# Minibinder substitutions against a Verrucomicrobiaceae dihydrofolate reductase

Target, dihydrofolate reductase from Verrucomicrobiaceae: MLLTLIAAIDENRLLADARGIPWKLPRDTAHFREYTADKWLLLGRTTYEEMRGWFRTGHMPLVLSSRCGWDPEIGRVVSSVPQAIAMAEAAGQTELVCIGGGQVFAAALPYATKLLITRVHARIESQGRPVYFPHWDDSQWEDVIIWQQPADAEHALSFALHAMTRR

Starting binder: GFFFMAQYFDPEDMYRIIDYRLRRFVRRGLARGDEDVYDDARDLYDEALDFFRDRFGDSKADYFNPDEYFDELEEDLQ

A model of the two together, with the target as the first chain:
């Protein structure tokens, strides 16, 4: 069973800050939507709340939360990453896709088998309350560039999609 | 807010999210007997439209017709 962490980060691993996202990258948006289609998803409660109305037929959100009594309208609450993995396996899934945010990425990273990372070629100055992707040890991961996007009329910044698998 | 995940929403996604949130807000308010729910929903609609314009530009904001939207919403929910 694959546990994949999917994210877009700048050169300092910035995911977001108080303004939200400082870039517009339509090709990355399309990549995210395509990769997460028909997947079981691991995410935090704040991320789930941001995405109410986005989920489509085939999505199964597993919301990592220690809070009792909270019930999502779509998906299930899980108390741990191992529980999420076990639920996905029991349902016959071959991949669970973690979509964040930062604390959930940090909790999932020890169990991750794949990191699917869009590396945005910029160092963005945070405007407060930054959220970062966790540090990983490069020596534990084989890193392959899947494709690159130069800056163009629709993309103010260049970026590359990296697929990283545990050695 | 829309901070972390907004990078992954195109205009149609954003419209769907706004519509879902407004309908959810109104349904929950009606269930509580909130007399101000539609006025509050119109305020939320205006905030969402401002966010949408900042993200996607004024020309894409043509998805938003508040009088038509709330006429349909009120018919659908009560």
């Amino acid at each position: 069973m694959l546990l994949t962490l999917i994210a877009a980060i700048d050169e300092n691993r910035l995911l977001a800050d108080a303004r939200g996202i400082p870039w517009k990258l339509p090709r990355d948006t399309a990549h995210f939507r395509e990769y997460t289609a028909d997947k079981w998803l691991l995410l935090g409660r704040t991320t789930y709340e941001e995405m109410r109305g986005w989920f489509r037929t085939g999505h199964m959100p597993l919301v990592l939360s220690s809070r009792c009594g909270w019930d999502p309208e779509i998906g299930r609450v899980v108390s741990s990453v191992p529980q999420a993995i076990a639920m996905a396996e029991a349902a016959g899934q071959t991949e669970l896709v973690c979509i964040g945010g930062g604390q959930v990425f940090a909790a999932a990273l020890p169990y991750a088998t794949k990191l699917l990372i869009t590396r945005v070629h910029a160092r963005i100055e945070s405007q407060g309350r930054p959220v970062y992707f966790p540090h990983w040890d490069d020596s534990q991961w084989e890193d392959v560039i899947i494709w690159q996007q130069p800056a163009d009329a629709e993309h103010a910044l260049s970026f590359a999609l990296h697929a990283m698998t545990r050695r | 807010g829309f901070f972390f995940m907004a990078q992954y929403f195109d205009p149609e996604d954003m419209y769907r999210i706004i519509d879902y949130r407004l309908r959810r807000f109104v349904r929950r308010g009606l269930a509580r007997g909130d007399e101000d729910v539609y006025d509050d929903a119109r305020d939320l609609y205006d905030e969402a439209l401002d966010f949408f314009r900042d993200r996607f530009g004024d020309s894409k904001a043509d998805y938003f017709n508040p009088d038509e939207y709330f006429d349909e919403l009120e018919e659908d929910l009560q």

All structures and binding effects described here came from computation, not experiment.

## The helices and the end of the N-terminal loop

The first candidate, R24N/R55E, gave a predicted loss against the starting binder, which remained the reference. In helix 1, binder R24 had paired with target E73 and lain against the like-charged R52, whereas asparagine made no steady contact. In helix 2, E55 added a salt bridge to target K24, but that evidently did not offset the other changes.

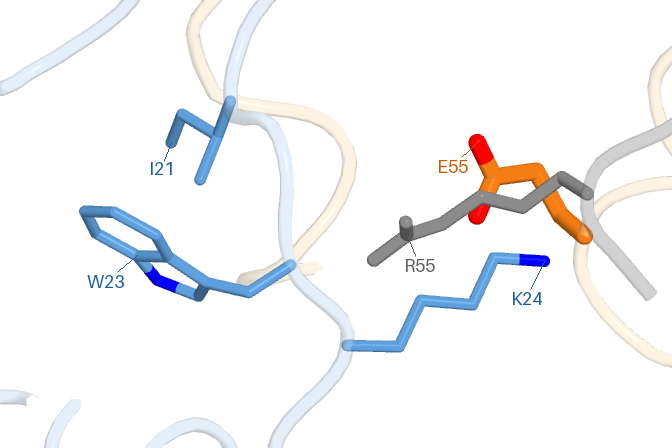
R55E near target I21, W23 and K24, with the old side chain gray, the new one orange and target residues blue. In every panel, a dashed line is a polar contact in that particular model; a bond that most other predictions lack is treated as absent in the text.

D10I/D13E was predicted to strengthen binding and became the reference. At loop position 10, a salt bridge to target R33 gave way to isoleucine packing against that arginine. In helix 1, the longer E13 kept its bridge to R33 and its contact with W54, lost the bridge to R56 and reached G53. Binder Y8 also gained backbone hydrogen bonds to target R33 and W54. Closer packing may have mattered more than charge pairing here.

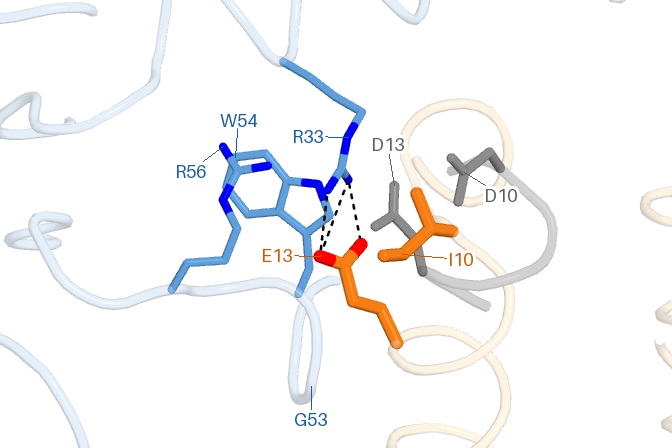
D10I and D13E with target R33, G53, W54 and R56.

With I10K, predicted binding was reduced. Lysine still lay against target R33 but brought a positive charge next to it, so repulsion was a likely cause.

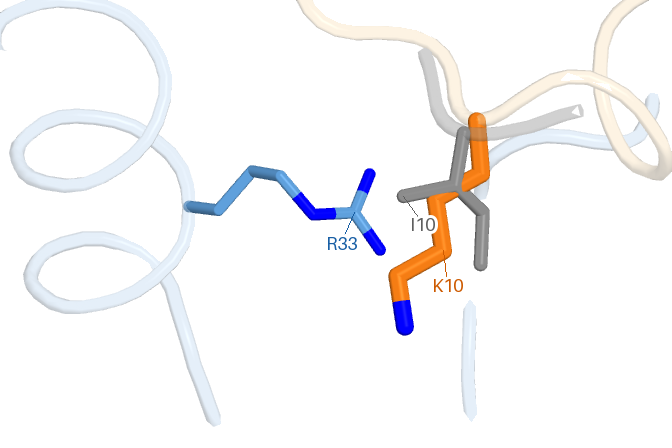
I10K beside target R33.

E13D/R28E was predicted to bind more weakly. The shorter aspartate regained the bridge to target R56 but left G53, and binder Y8 lost both backbone hydrogen bonds. Binder position 28, in helix 1, had no steady contact with either charge.

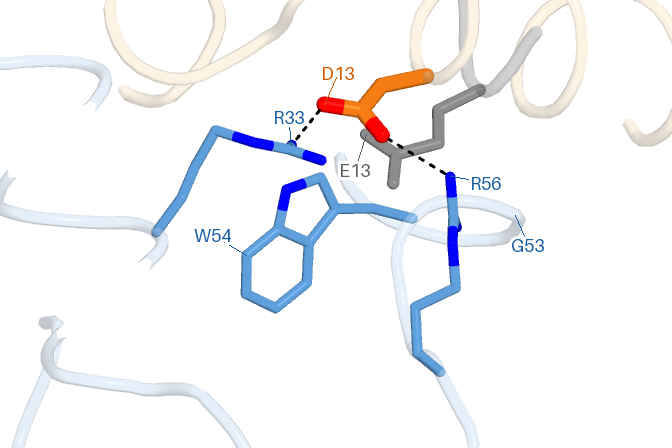
E13D among target R33, G53, W54 and R56.

## The loop and helix 1 around target M51 and W54

M5A brought a predicted loss. The loop methionine had rested on target T47 and M51, while alanine reached only M51. A long nonpolar side chain probably filled this space better.

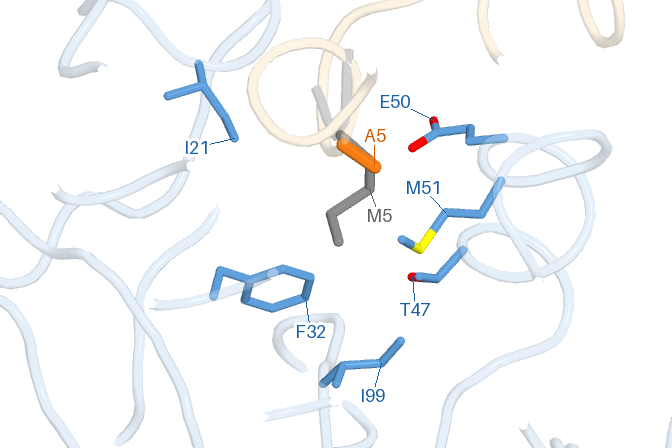
M5A with target residues including F32, T47, E50 and M51.

By the model, E13D/Y20F was less likely to bind. D13 again traded contact with target G53 for a bridge to R56. In helix 1, F20 kept the ring against target R52 and touched E73, but lacked the hydroxyl that had hydrogen-bonded to R52. The cost of each substitution could not be separated.

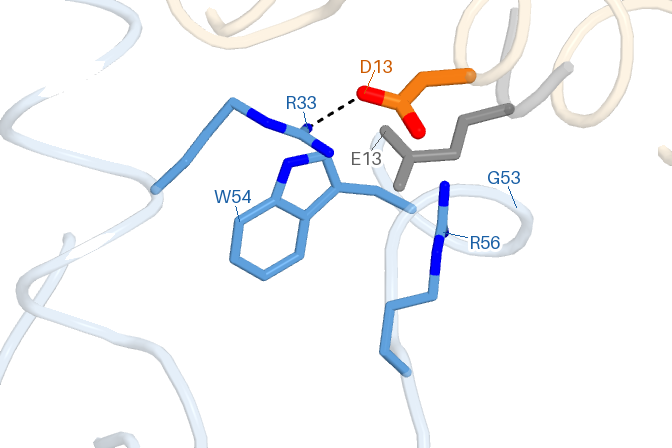
E13D next to target R33, G53, W54 and R56.

E13D alone was also predicted to weaken binding. Aspartate bridged both target R33 and R56, and the binder loop gained hydrogen bonds to target E50 and W23. However, position 13 no longer reached G53, and binder I17 left target E50. This isolated a preference for glutamate, perhaps because its extra methylene seated helix 1 better.

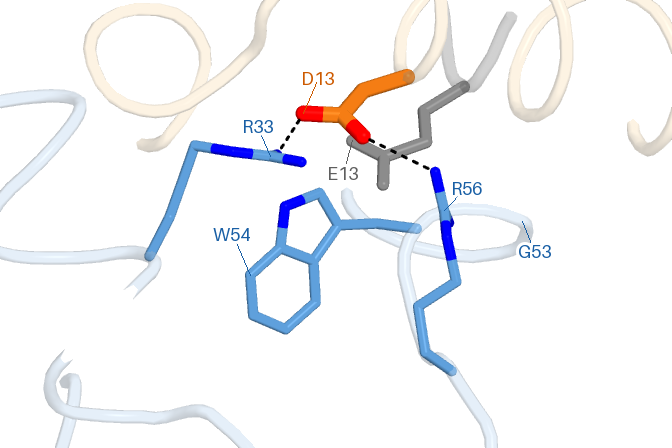
The single substitution E13D with target R33, G53, W54 and R56.

F4L/R24E produced a predicted loss. Binder F4, in the loop, had spanned target A16, I21 and E50, whereas leucine retained only E50. Binder R24 had only grazed target E49, and glutamate made no steady contact. Reduced packing or an acid near E49 could have been responsible.

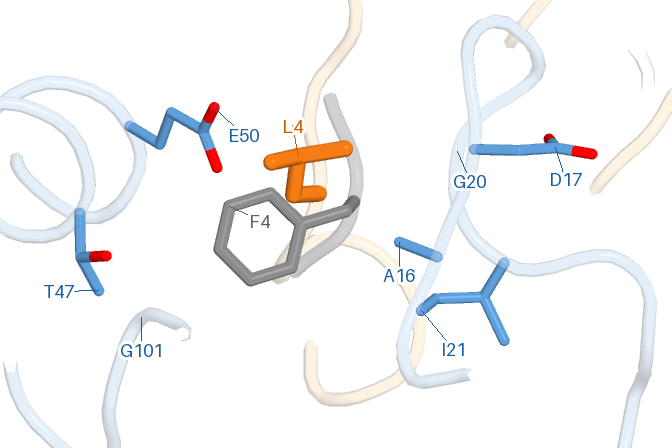
F4L with target residues including A16, I21 and E50.

For F4H/R21K, predicted binding was essentially unchanged, and the reference was kept. Histidine retained only target A16, and K21 in helix 1 gave up faint contacts with target E49 and E50. Binder Q7 gained a hydrogen bond to target W23. A flat ring may have sufficed at position 4, although the contacts did not explain why histidine was tolerated.

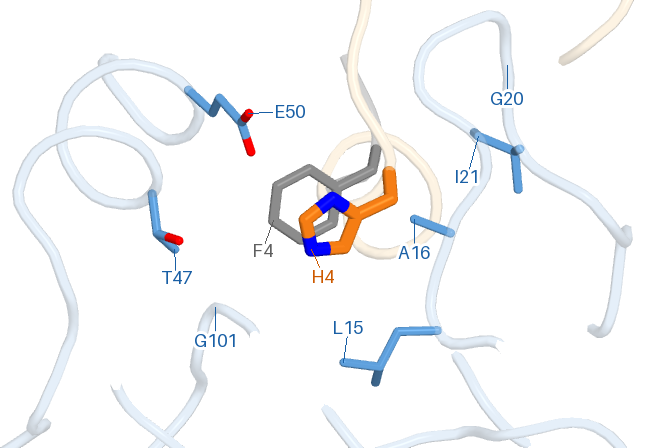
F4H with target residues including A16, I21 and E50.

E13D/R55F was predicted to bind more weakly. Binder F55 packed against target K24 and formed a backbone hydrogen bond to it, where arginine had barely made contact. Meanwhile D13 lost target G53, and binder I17 left target E50 and R52. Since E13D was unfavorable alone, this said little about F55.

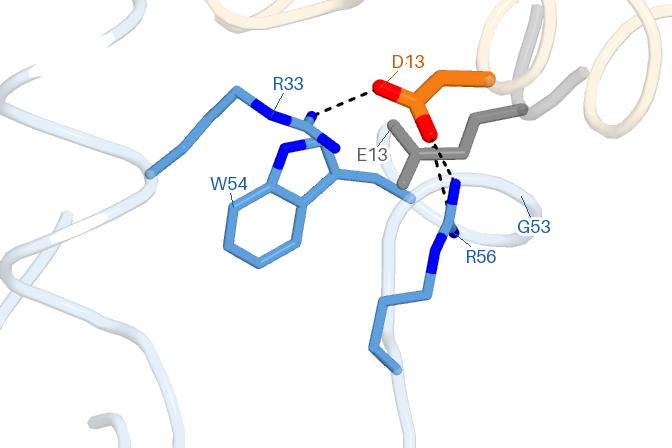
E13D alongside target R33, G53, W54 and R56.

Y8L/F9Q caused a large predicted loss, and no reliable bound arrangement emerged. Binder Y8 had lain against target I21, T29 and F32, with backbone hydrogen bonds to R33 and W54, while binder F9 covered target M51 and W54. Together these rings probably anchored the loop on a largely hydrophobic surface, which a smaller leucine and a polar glutamine could not do.

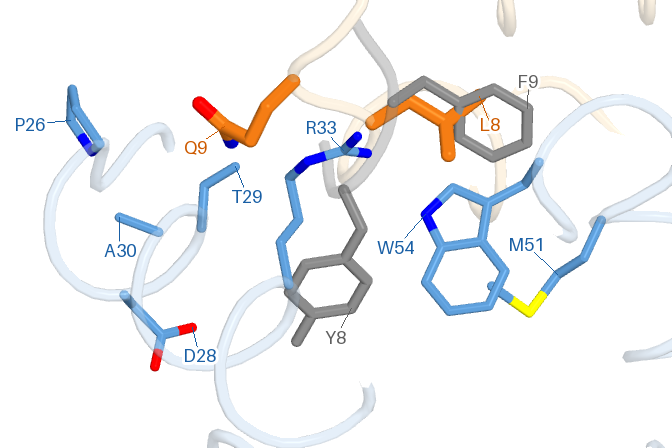
Y8L/F9Q laid onto the reference pose, with target residues including T29, R33, M51 and W54.

## Contacts near target R52, K24 and I21

Predicted binding was improved by I17H, which became the reference. Histidine preserved this helix 1 position's packing against target E50 and R52 and added a hydrogen bond to the R52 backbone. Nearby, binder Y20 gained a hydrogen bond to target E49. A ring able both to pack and to hydrogen-bond seemed to suit this polar patch.

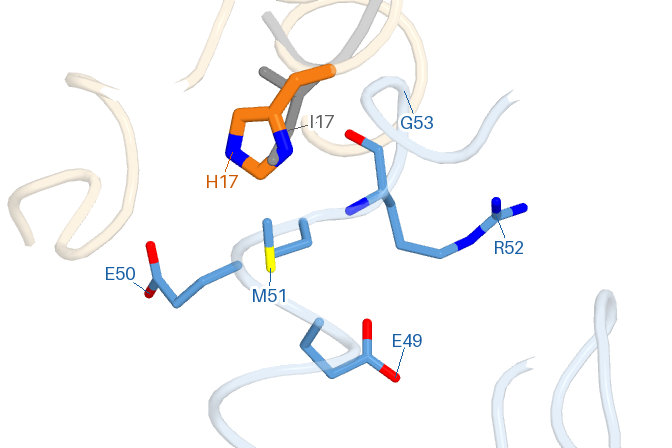
I17H beside target E49, E50, M51, R52 and G53.

M14A/R55F gave a predicted gain and was carried forward as the reference. Position 14, in helix 1, had no steady target contact before or after. Binder F55 again replaced a marginal contact with packing and a backbone hydrogen bond to target K24. Binder G1 formed a backbone hydrogen bond with target A18, and binder M5 shifted from target T47 toward I21 and E50. The ring against lysine's aliphatic stem was a plausible contributor, but neither substitution was tested alone.

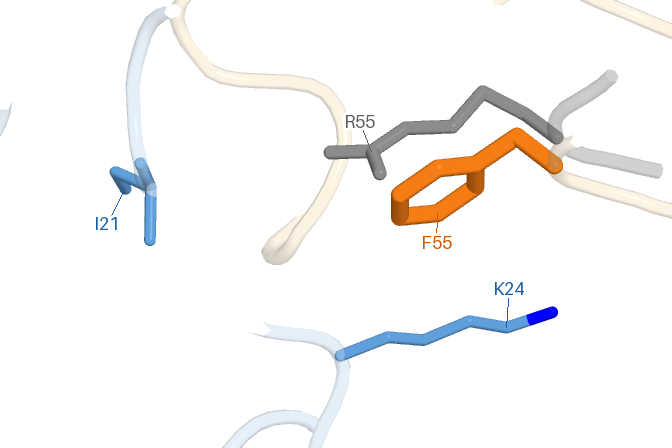
R55F near target I21 and K24.

E13Y was predicted to weaken binding severely, leaving no trustworthy pose. In this reference, binder E13 bridged both target R33 and R56 while packing against G53 and W54. Tyrosine removed the charge and was probably too bulky for the site.

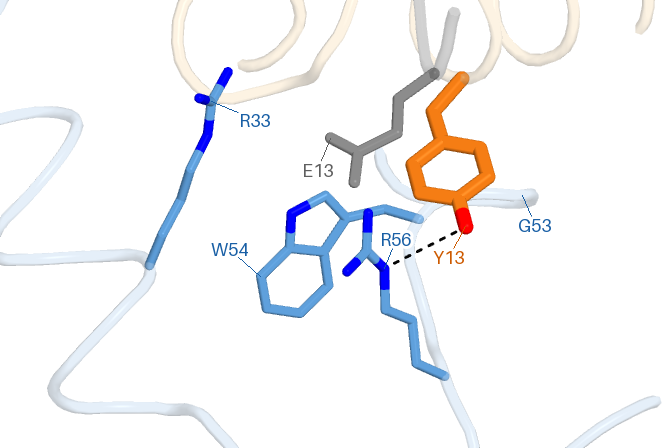
E13Y with target R33, G53, W54 and R56.

F4Y/Y8Q reduced predicted binding. Binder Y4 kept phenylalanine's contacts with target G20, I21 and E50 and added A16. Q8 still touched target I21 and F32 but lost the backbone hydrogen bond to R33, and binder Q7 exchanged its hydrogen bond to target D28 for one to T29. Removing the ring at position 8 was the likelier cause, though it was not isolated.

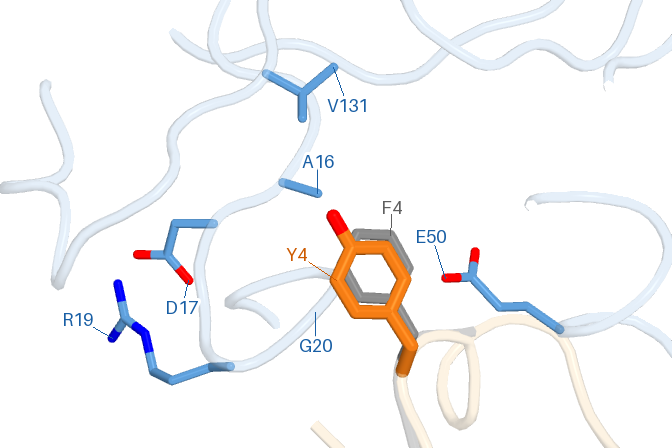
F4Y with target residues including A16, G20 and E50.

## What the target favored

The best design carried D10I/D13E/M14A/I17H/R55F. It had a confidently modelled interface and was predicted to bind far more tightly than the starting binder.

Final binder: GFFFMAQYFIPEEAYRHIDYRLRRFVRRGLARGDEDVYDDARDLYDEALDFFRDFFGDSKADYFNPDEYFDELEEDLQ

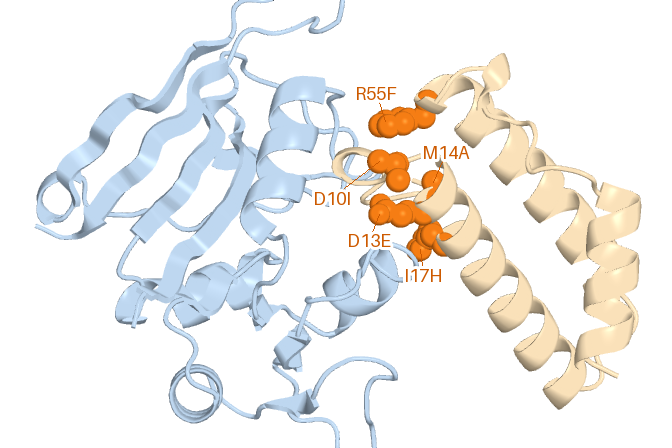
The final complex, with the target pale blue, the binder pale orange and side chains that differ from the start as orange spheres.

In the binder's N-terminal loop, the predictions favored a ring at position 4, a long nonpolar residue at 5, and aromatics at 8 and 9, together covering target I21, F32, M51 and W54. Isoleucine suited position 10, against target R33.

In helix 1, they favored glutamate at 13, between target R33 and R56, and histidine at 17, hydrogen-bonding to the target R52 backbone. Binder Y20 and R24 supplied polar contacts to target E49, and Y20 also to R52. Their individual value was less certain, as was that of A14 and of the binder's F55 against target K24.

The predictions argued against a positive charge at binder position 10, a shorter acid or a bulky aromatic at 13, truncating M5, and removing the rings at 8 and 9 together. An added salt bridge did not by itself ensure a predicted gain.